# Design review of a minibinder against a Rhodobacter capsulatus B12-binding domain

The target is the B12-binding domain of an uncharacterized 20.5 kDa protein encoded in the bchF-crtJ intergenic region of Rhodobacter capsulatus.

Target sequence: GATVLLIVPPGEQHTLGALIVAMELRRRGVSVRIVFAPGLSDLSRLMATTRFDAALITVGSMDRVEICAKLVKTLSSLTKGRMRVAIGGAIVSQRAEALARTGADLVTNDLSLVISEFSLV

Starting 70-residue minibinder: MLSKEAKEKIEELRSIWKSYHPDSLDIIDHLASEIIEEFAKDEEEKQEIIDELLKIFEEDGLLDIIPYFN

Predicted starting complex, target first:
């Protein structure tokens, strides 16, 4: 199965939410690596040591559009645009248009859509 | 390997999870964060703790708590 990097952005305190997303991905046959509040060096090391098929940025209730944009840019730079990136979480319902402008490949709260659009299973 | 203290905290979380209802999710969230951040010596232990917590959640089929992607 595919391997996904699940990113909880800096400033997010939703550990349980991230664990539940990981649980659901694993139940559907997707391998998951969770990283909390990664910096550039953390992401660079992860990309160098593991081949991820996709990244999923999960954001709780806090408005994190600028942080999401920075993460999307960083991931694109490190992978030369080859890795698909999704953004999910409570932020999506209120900021979908702004999140779309980050360059993410998918902005949705639907894990089934992420799995199907990125061909993760 | 996980310390005795980490194992005890994981069992505390398991007890709260099994005897609790959805109104206590903030308590479980804070405890999970504490175990991962305070009781792991390195990144390898963090992942070990994460795996153990996921087993607890997977064993209980009673809680639908996927608000972020539903």
């Amino acid at each position: 199965g595919a391997t996904v990097l699940l990113i909880v952005p800096p400033g997010e305190q939703h550990t349980l939410g991230a664990l539940i997303v990981a649980m659901e991905l694993r139940r559907r046959g997707v391998s998951v690596r969770i990283v909390f509040a990664p910096g550039l060096s953390d992401l660079s090391r992860l990309m160098a040591t593991t081949r991820f098929d996709a990244a999923l940025i999960t954001v709780g209730s806090m408005d994190r559009v600028e942080i999401c944009a920075k993460l999307v840019k960083t991931l694109s730079s490190l992978t030369k645009g080859r890795m698909r990136v999704a953004i999910g979480g409570a932020i999506v319902s209120q900021r979908a248009e702004a999140l779309a402008r980050t360059g993410a490949d998918l902005v949705t709260n639907d894990l089934s859509l992420v799995i199907s659009e990125f061909s993760l299973v | 390997m996980l310390s005795k203290e980490a194992k005890e905290k994981i069992e505390e979380l398991r007890s709260i999870w099994k005897s609790y209802h959805p109104d206590s999710l903030d308590i479980i969230d804070h405890l999970a964060s504490e175990i991962i951040e305070e009781f792991a010596k390195d990144e390898e232990e963090k992942q070990e703790i994460i795996d153990e917590l996921l087993k607890i959640f997977e064993e209980d089929g009673l809680l639908d708590i996927i608000p972020y992607f539903n």

The site centers on a target helix that presents hydrophobic L16, L19, I20 and M23, followed by charged E24, R26 and R27. Nearby are the target's Q13–H14 loop, a strand carrying R33, I34 and F36, and a patch around V21, G88, G89, N109 and L111. The binder meets the site with its second and third helices and its C-terminal loop.

All structures and binding outcomes here are computed predictions, with no affinity measurements behind them. Each round makes substitutions in the running best, initially the starting design.

Round 1. Y68F and F69Y swap the binder loop's aromatics. Y68 hydrogen-bonds to target H14, while F69 covers the target's V21 patch. Predicted binding is essentially unchanged, and neither substitution is kept. F68 now touches target I20, V21, E24 and L111, and Y69 hydrogen-bonds to target H14 and T58, so the rings may partly trade roles.

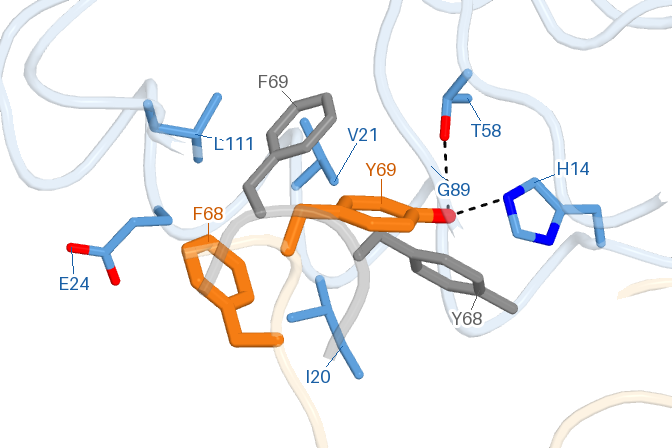
Y68F and F69Y near target H14, V21 and T58, with old side chains gray, new ones orange and target residues blue. Each close-up shows one of several predicted models, with close polar atoms joined by dashes; the discussion ignores those that don't recur across predictions.

Round 2. S33Y enlarges a second-helix serine resting against target T15. The prediction holds about level, so serine stays. The tyrosine only grazes target Q13 and T15, suggesting that its ring finds little to bury itself against.

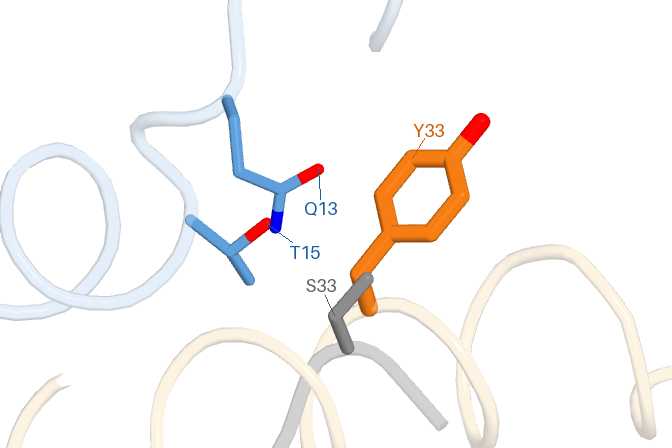
S33Y beside target Q13 and T15.

Round 3. S33T adds a methyl branch to the same serine by target T15. This is expected to hurt and is dropped. The binder cannot be placed reliably, leaving no contacts to explain the loss. Size alone seems an unlikely cause, since tyrosine is tolerated.

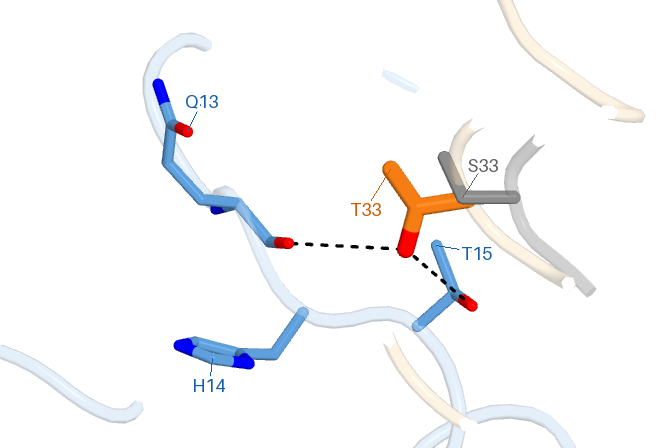
S33T with target Q13, H14 and T15.

Round 4. A32N replaces a second-helix alanine that brushes target T15 and L19, and E58Q neutralizes a third-helix glutamate lying against target M23. Predicted binding is reduced, and both are discarded. No dependable bound arrangement emerges. A larger polar group near target L19 could be costly, but so could the lost charge.

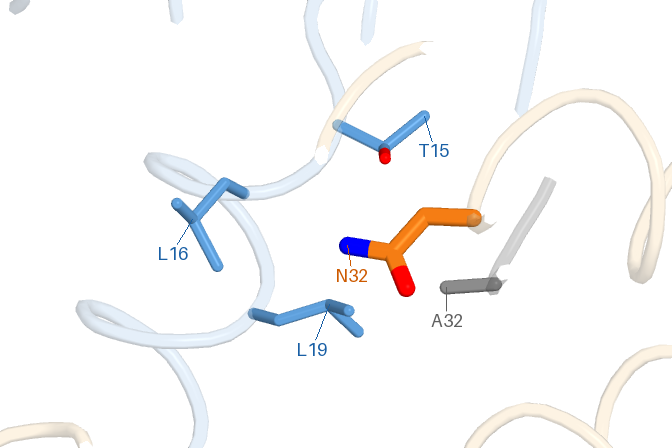
A32N near target T15, L16 and L19.

Round 5. I66V shortens a loop residue touching target I20, while F69Y adds a hydroxyl to the ring on the target's V21 patch. The pair makes little predicted difference and is not retained. V66 still reaches I20, but Y69 moves to target L16, G17 and I20. Binder E58 gains a salt bridge to target R26 as binder E43 loses its bridge to target R33, so gains and losses may cancel.

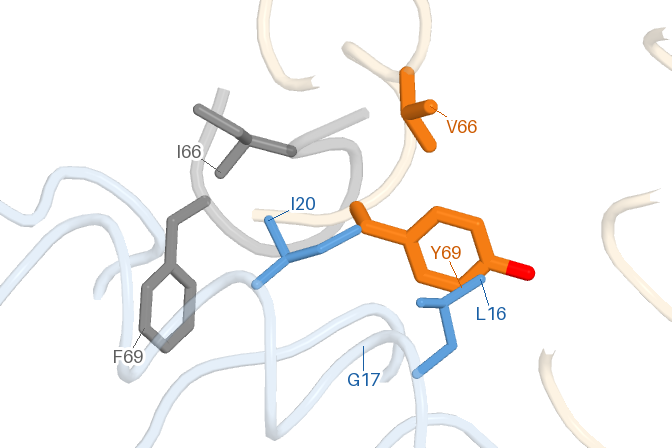
I66V and F69Y near target L16, G17 and I20, with the old binder overlaid on the new pose.

Round 6. D29N neutralizes a second-helix aspartate that hydrogen-bonds to the target backbone at T15 and L16. F57I replaces a third-helix ring lying on target L16 and L19. Predicted binding is improved, and both enter the running best. N29 keeps the backbone bonds and adds target Q13, I57 retains contact with target L19, and binder S33 now hydrogen-bonds to target T15. An amide can donate as well as accept hydrogen bonds, which may suit this stretch of backbone, though neither substitution is tested alone.

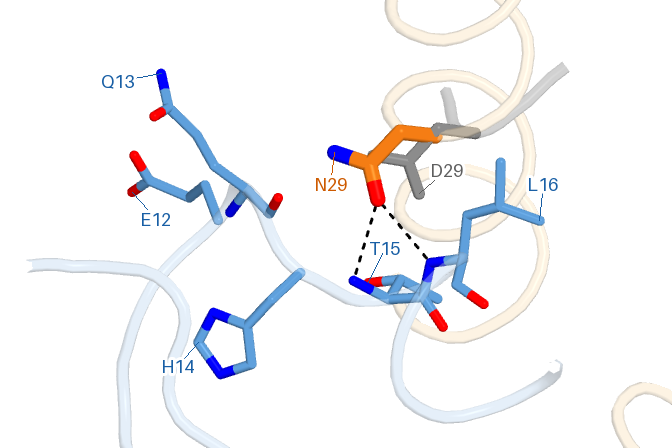
D29N beside target residues E12 through L16.

Round 7. S33T returns, with the serine now hydrogen-bonded to target T15, alongside N70Q at the C-terminus, where asparagine has no lasting contact. Together they are expected to help, and both are carried forward. T33 preserves the hydrogen bond, Q70 skims target A90, and binder L63 gains contact with target R27. The contrast with round 3 could reflect either Q70 or the setting created by N29 and I57.

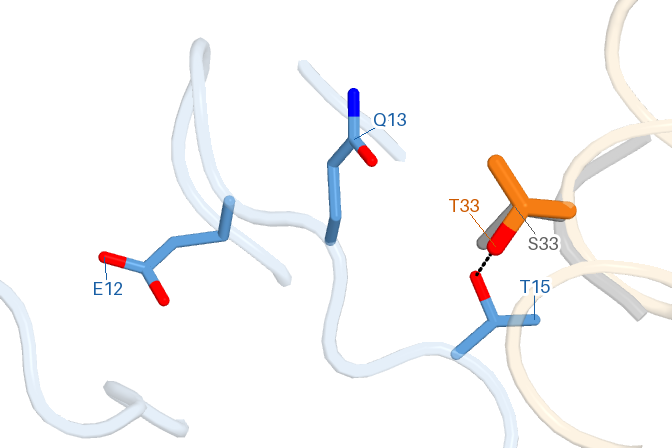
S33T with target E12, Q13 and T15.

Round 8. D51E lengthens a third-helix aspartate that pairs with target R26 in the starting design but has no stable partner in the running best. The substitution improves predicted binding and is kept. E51 forms a salt bridge with R26, probably because the extra methylene brings its carboxylate within easier reach.

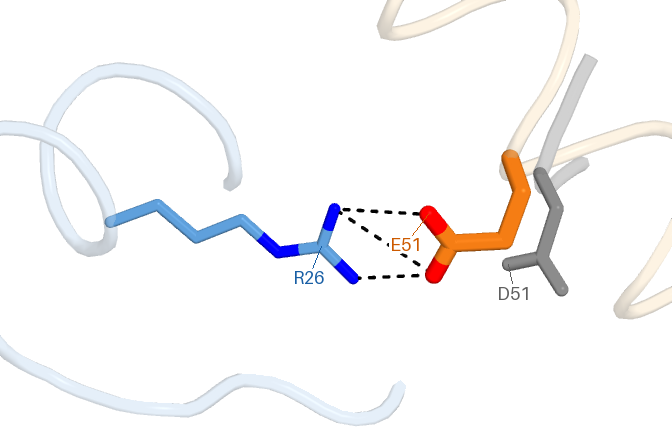
D51E and target R26.

Round 9. L54M changes a third-helix leucine seated on target L19 and M23, and F69Y again alters the ring on the target's V21 patch. Predicted binding is sharply reduced, so the running best stands. M54 extends to target R26 and I34, and Y69 forms a backbone hydrogen bond with target A90 but leaves L111. Binder N29 loses its bond to target Q13, and binder L63 and D64 release target R27. These losses may outweigh the added contacts.

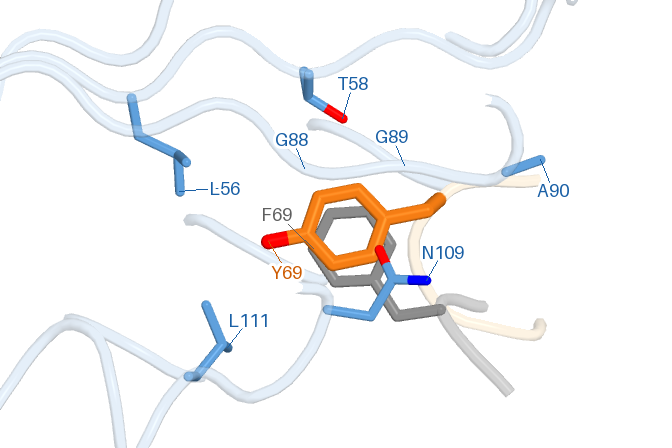
F69Y near target T58, G89, A90 and L111, with the old binder superimposed on the new pose.

Round 10. L54M, at the leucine on target L19 and M23, now comes with F69D, which replaces the ring on the target's V21 patch with an acid. This pair is expected to hurt badly and is rejected. M54 keeps leucine's partners, D69 touches only target G89, and binder I28 and N29 stop packing against target L16. Losing aromatic coverage is plausibly costly, but its share cannot be separated from methionine's.

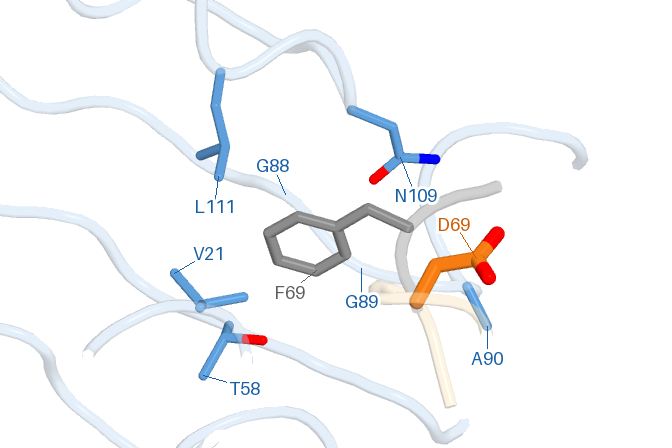
F69D among target V21, G88, G89, N109 and L111.

Round 11. L62I changes a loop leucine with no persistent contact, and L63D puts a charge where leucine touches target I20, M23 and R27. Predicted binding is about unchanged, and both leucines stay. I62 takes over target I20 and M23, while D63 forms a salt bridge with target R27 but sits near the like charge of target E24. Replacement packing and mixed electrostatics may balance out.

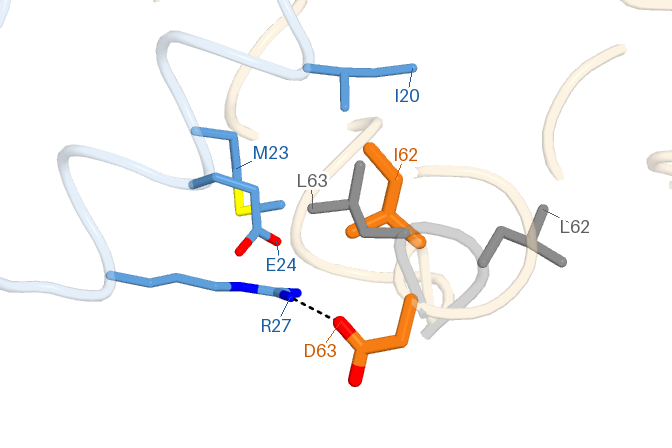
L62I and L63D near target I20, M23, E24 and R27.

Round 12. L25V trims a second-helix leucine on target L16, and L63A trims the loop leucine on target I20, M23 and R27. The expected effect is roughly neutral, and neither is adopted. V25 loses steady contact, and A63 reaches only target M23. Binder I66 settles onto target I20, which may compensate in part.

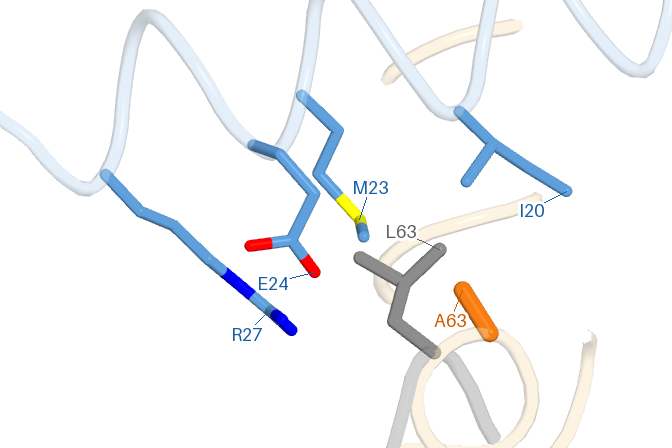
L63A with target I20, M23, E24 and R27.

Round 13. L25M and I36F alter second-helix residues that touch target L16 and target F36, respectively. Predicted binding is greatly reduced, and the pair is dropped. M25 scarcely reaches L16, while the binder's new phenylalanine still meets target F36. Binder I28 and A32 lose their contacts with target L16 and T15. The bulkier ring may displace the helix, although methionine could also be responsible.

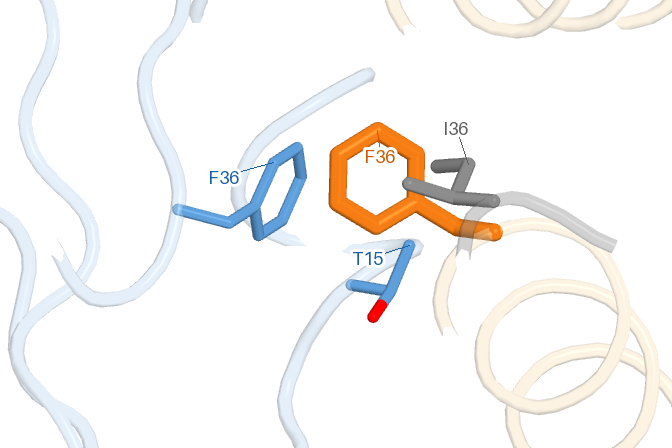
Binder I36F beside target T15 and target F36.

Round 14. L54M is made alone, replacing the leucine on target L19 and M23. It is expected to hurt severely, so leucine remains. Methionine touches the same residues, yet binder I28 and N29 lose their packing against target L16, and N29 loses its bond to target Q13. The longer, unbranched chain may change how the binder sits. This substitution could by itself account for much of the decline in rounds 9 and 10.

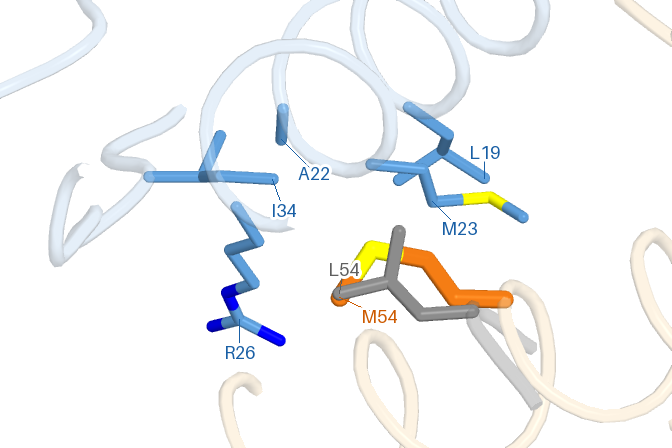
L54M among target L19, A22, M23, R26 and I34.

Round 15. N29T replaces the amide bonded to the target backbone at Q13, T15 and L16. I57F restores a ring where isoleucine now touches target L19, I20 and M23. A large reduction in predicted binding follows, and neither is kept. The binder's placement is too uncertain to read contacts. Threonine may be too short to reproduce the amide's bonds, but the ring could also contribute.

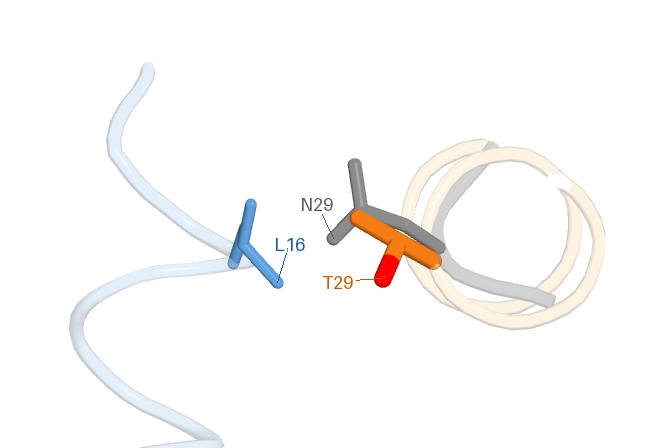
N29T near target L16, with the old binder overlaid on the new pose.

The overall best carries D29N, S33T, D51E, F57I and N70Q. Its predicted binding is greatly improved over the start, with moderate confidence in the modelled interface.

Final sequence: MLSKEAKEKIEELRSIWKSYHPDSLDIINHLATEIIEEFAKDEEEKQEIIEELLKIIEEDGLLDIIPYFQ

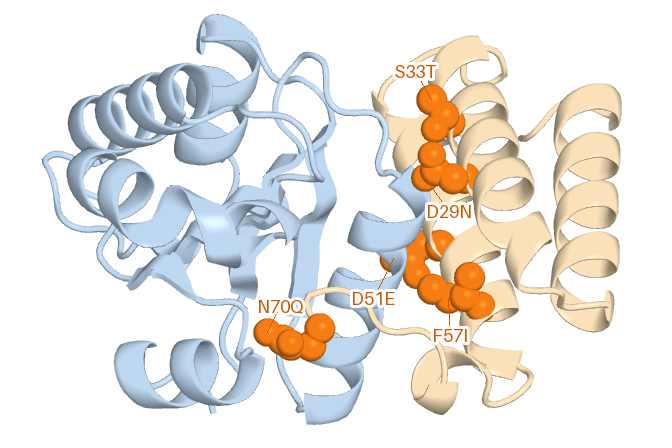
The final complex, with the target pale blue, the binder pale orange and side chains that differ from the start as orange spheres.

On the binder's second helix, the predictions favor neutral hydrogen-bonding groups: N29 against the target's Q13–L16 backbone and T33 beside target T15. Both arrive with partner substitutions, and T33 alone is expected to hurt the starting design.

On the third helix, they favor branched hydrophobic side chains, with L53, L54 and I57 covering target L19, I20 and M23, and I50 meeting target I34 and F36. Around this core they favor polar groups that reach their partners. The clearest case is E51 to target R26, while E43 and Q47 engage target R33, and the loop's D64 pairs with target R27. Binder F69 covers the target's V21 patch, though the loop tolerates several paired changes in which other contacts appear to compensate.

The clearest substitution to avoid is L54M, which sharply reduces predicted binding despite preserving its local contacts. The predictions also disfavor A32N with E58Q and, more strongly, L25M with I36F and N29T with I57F, without showing which member of each pair is responsible.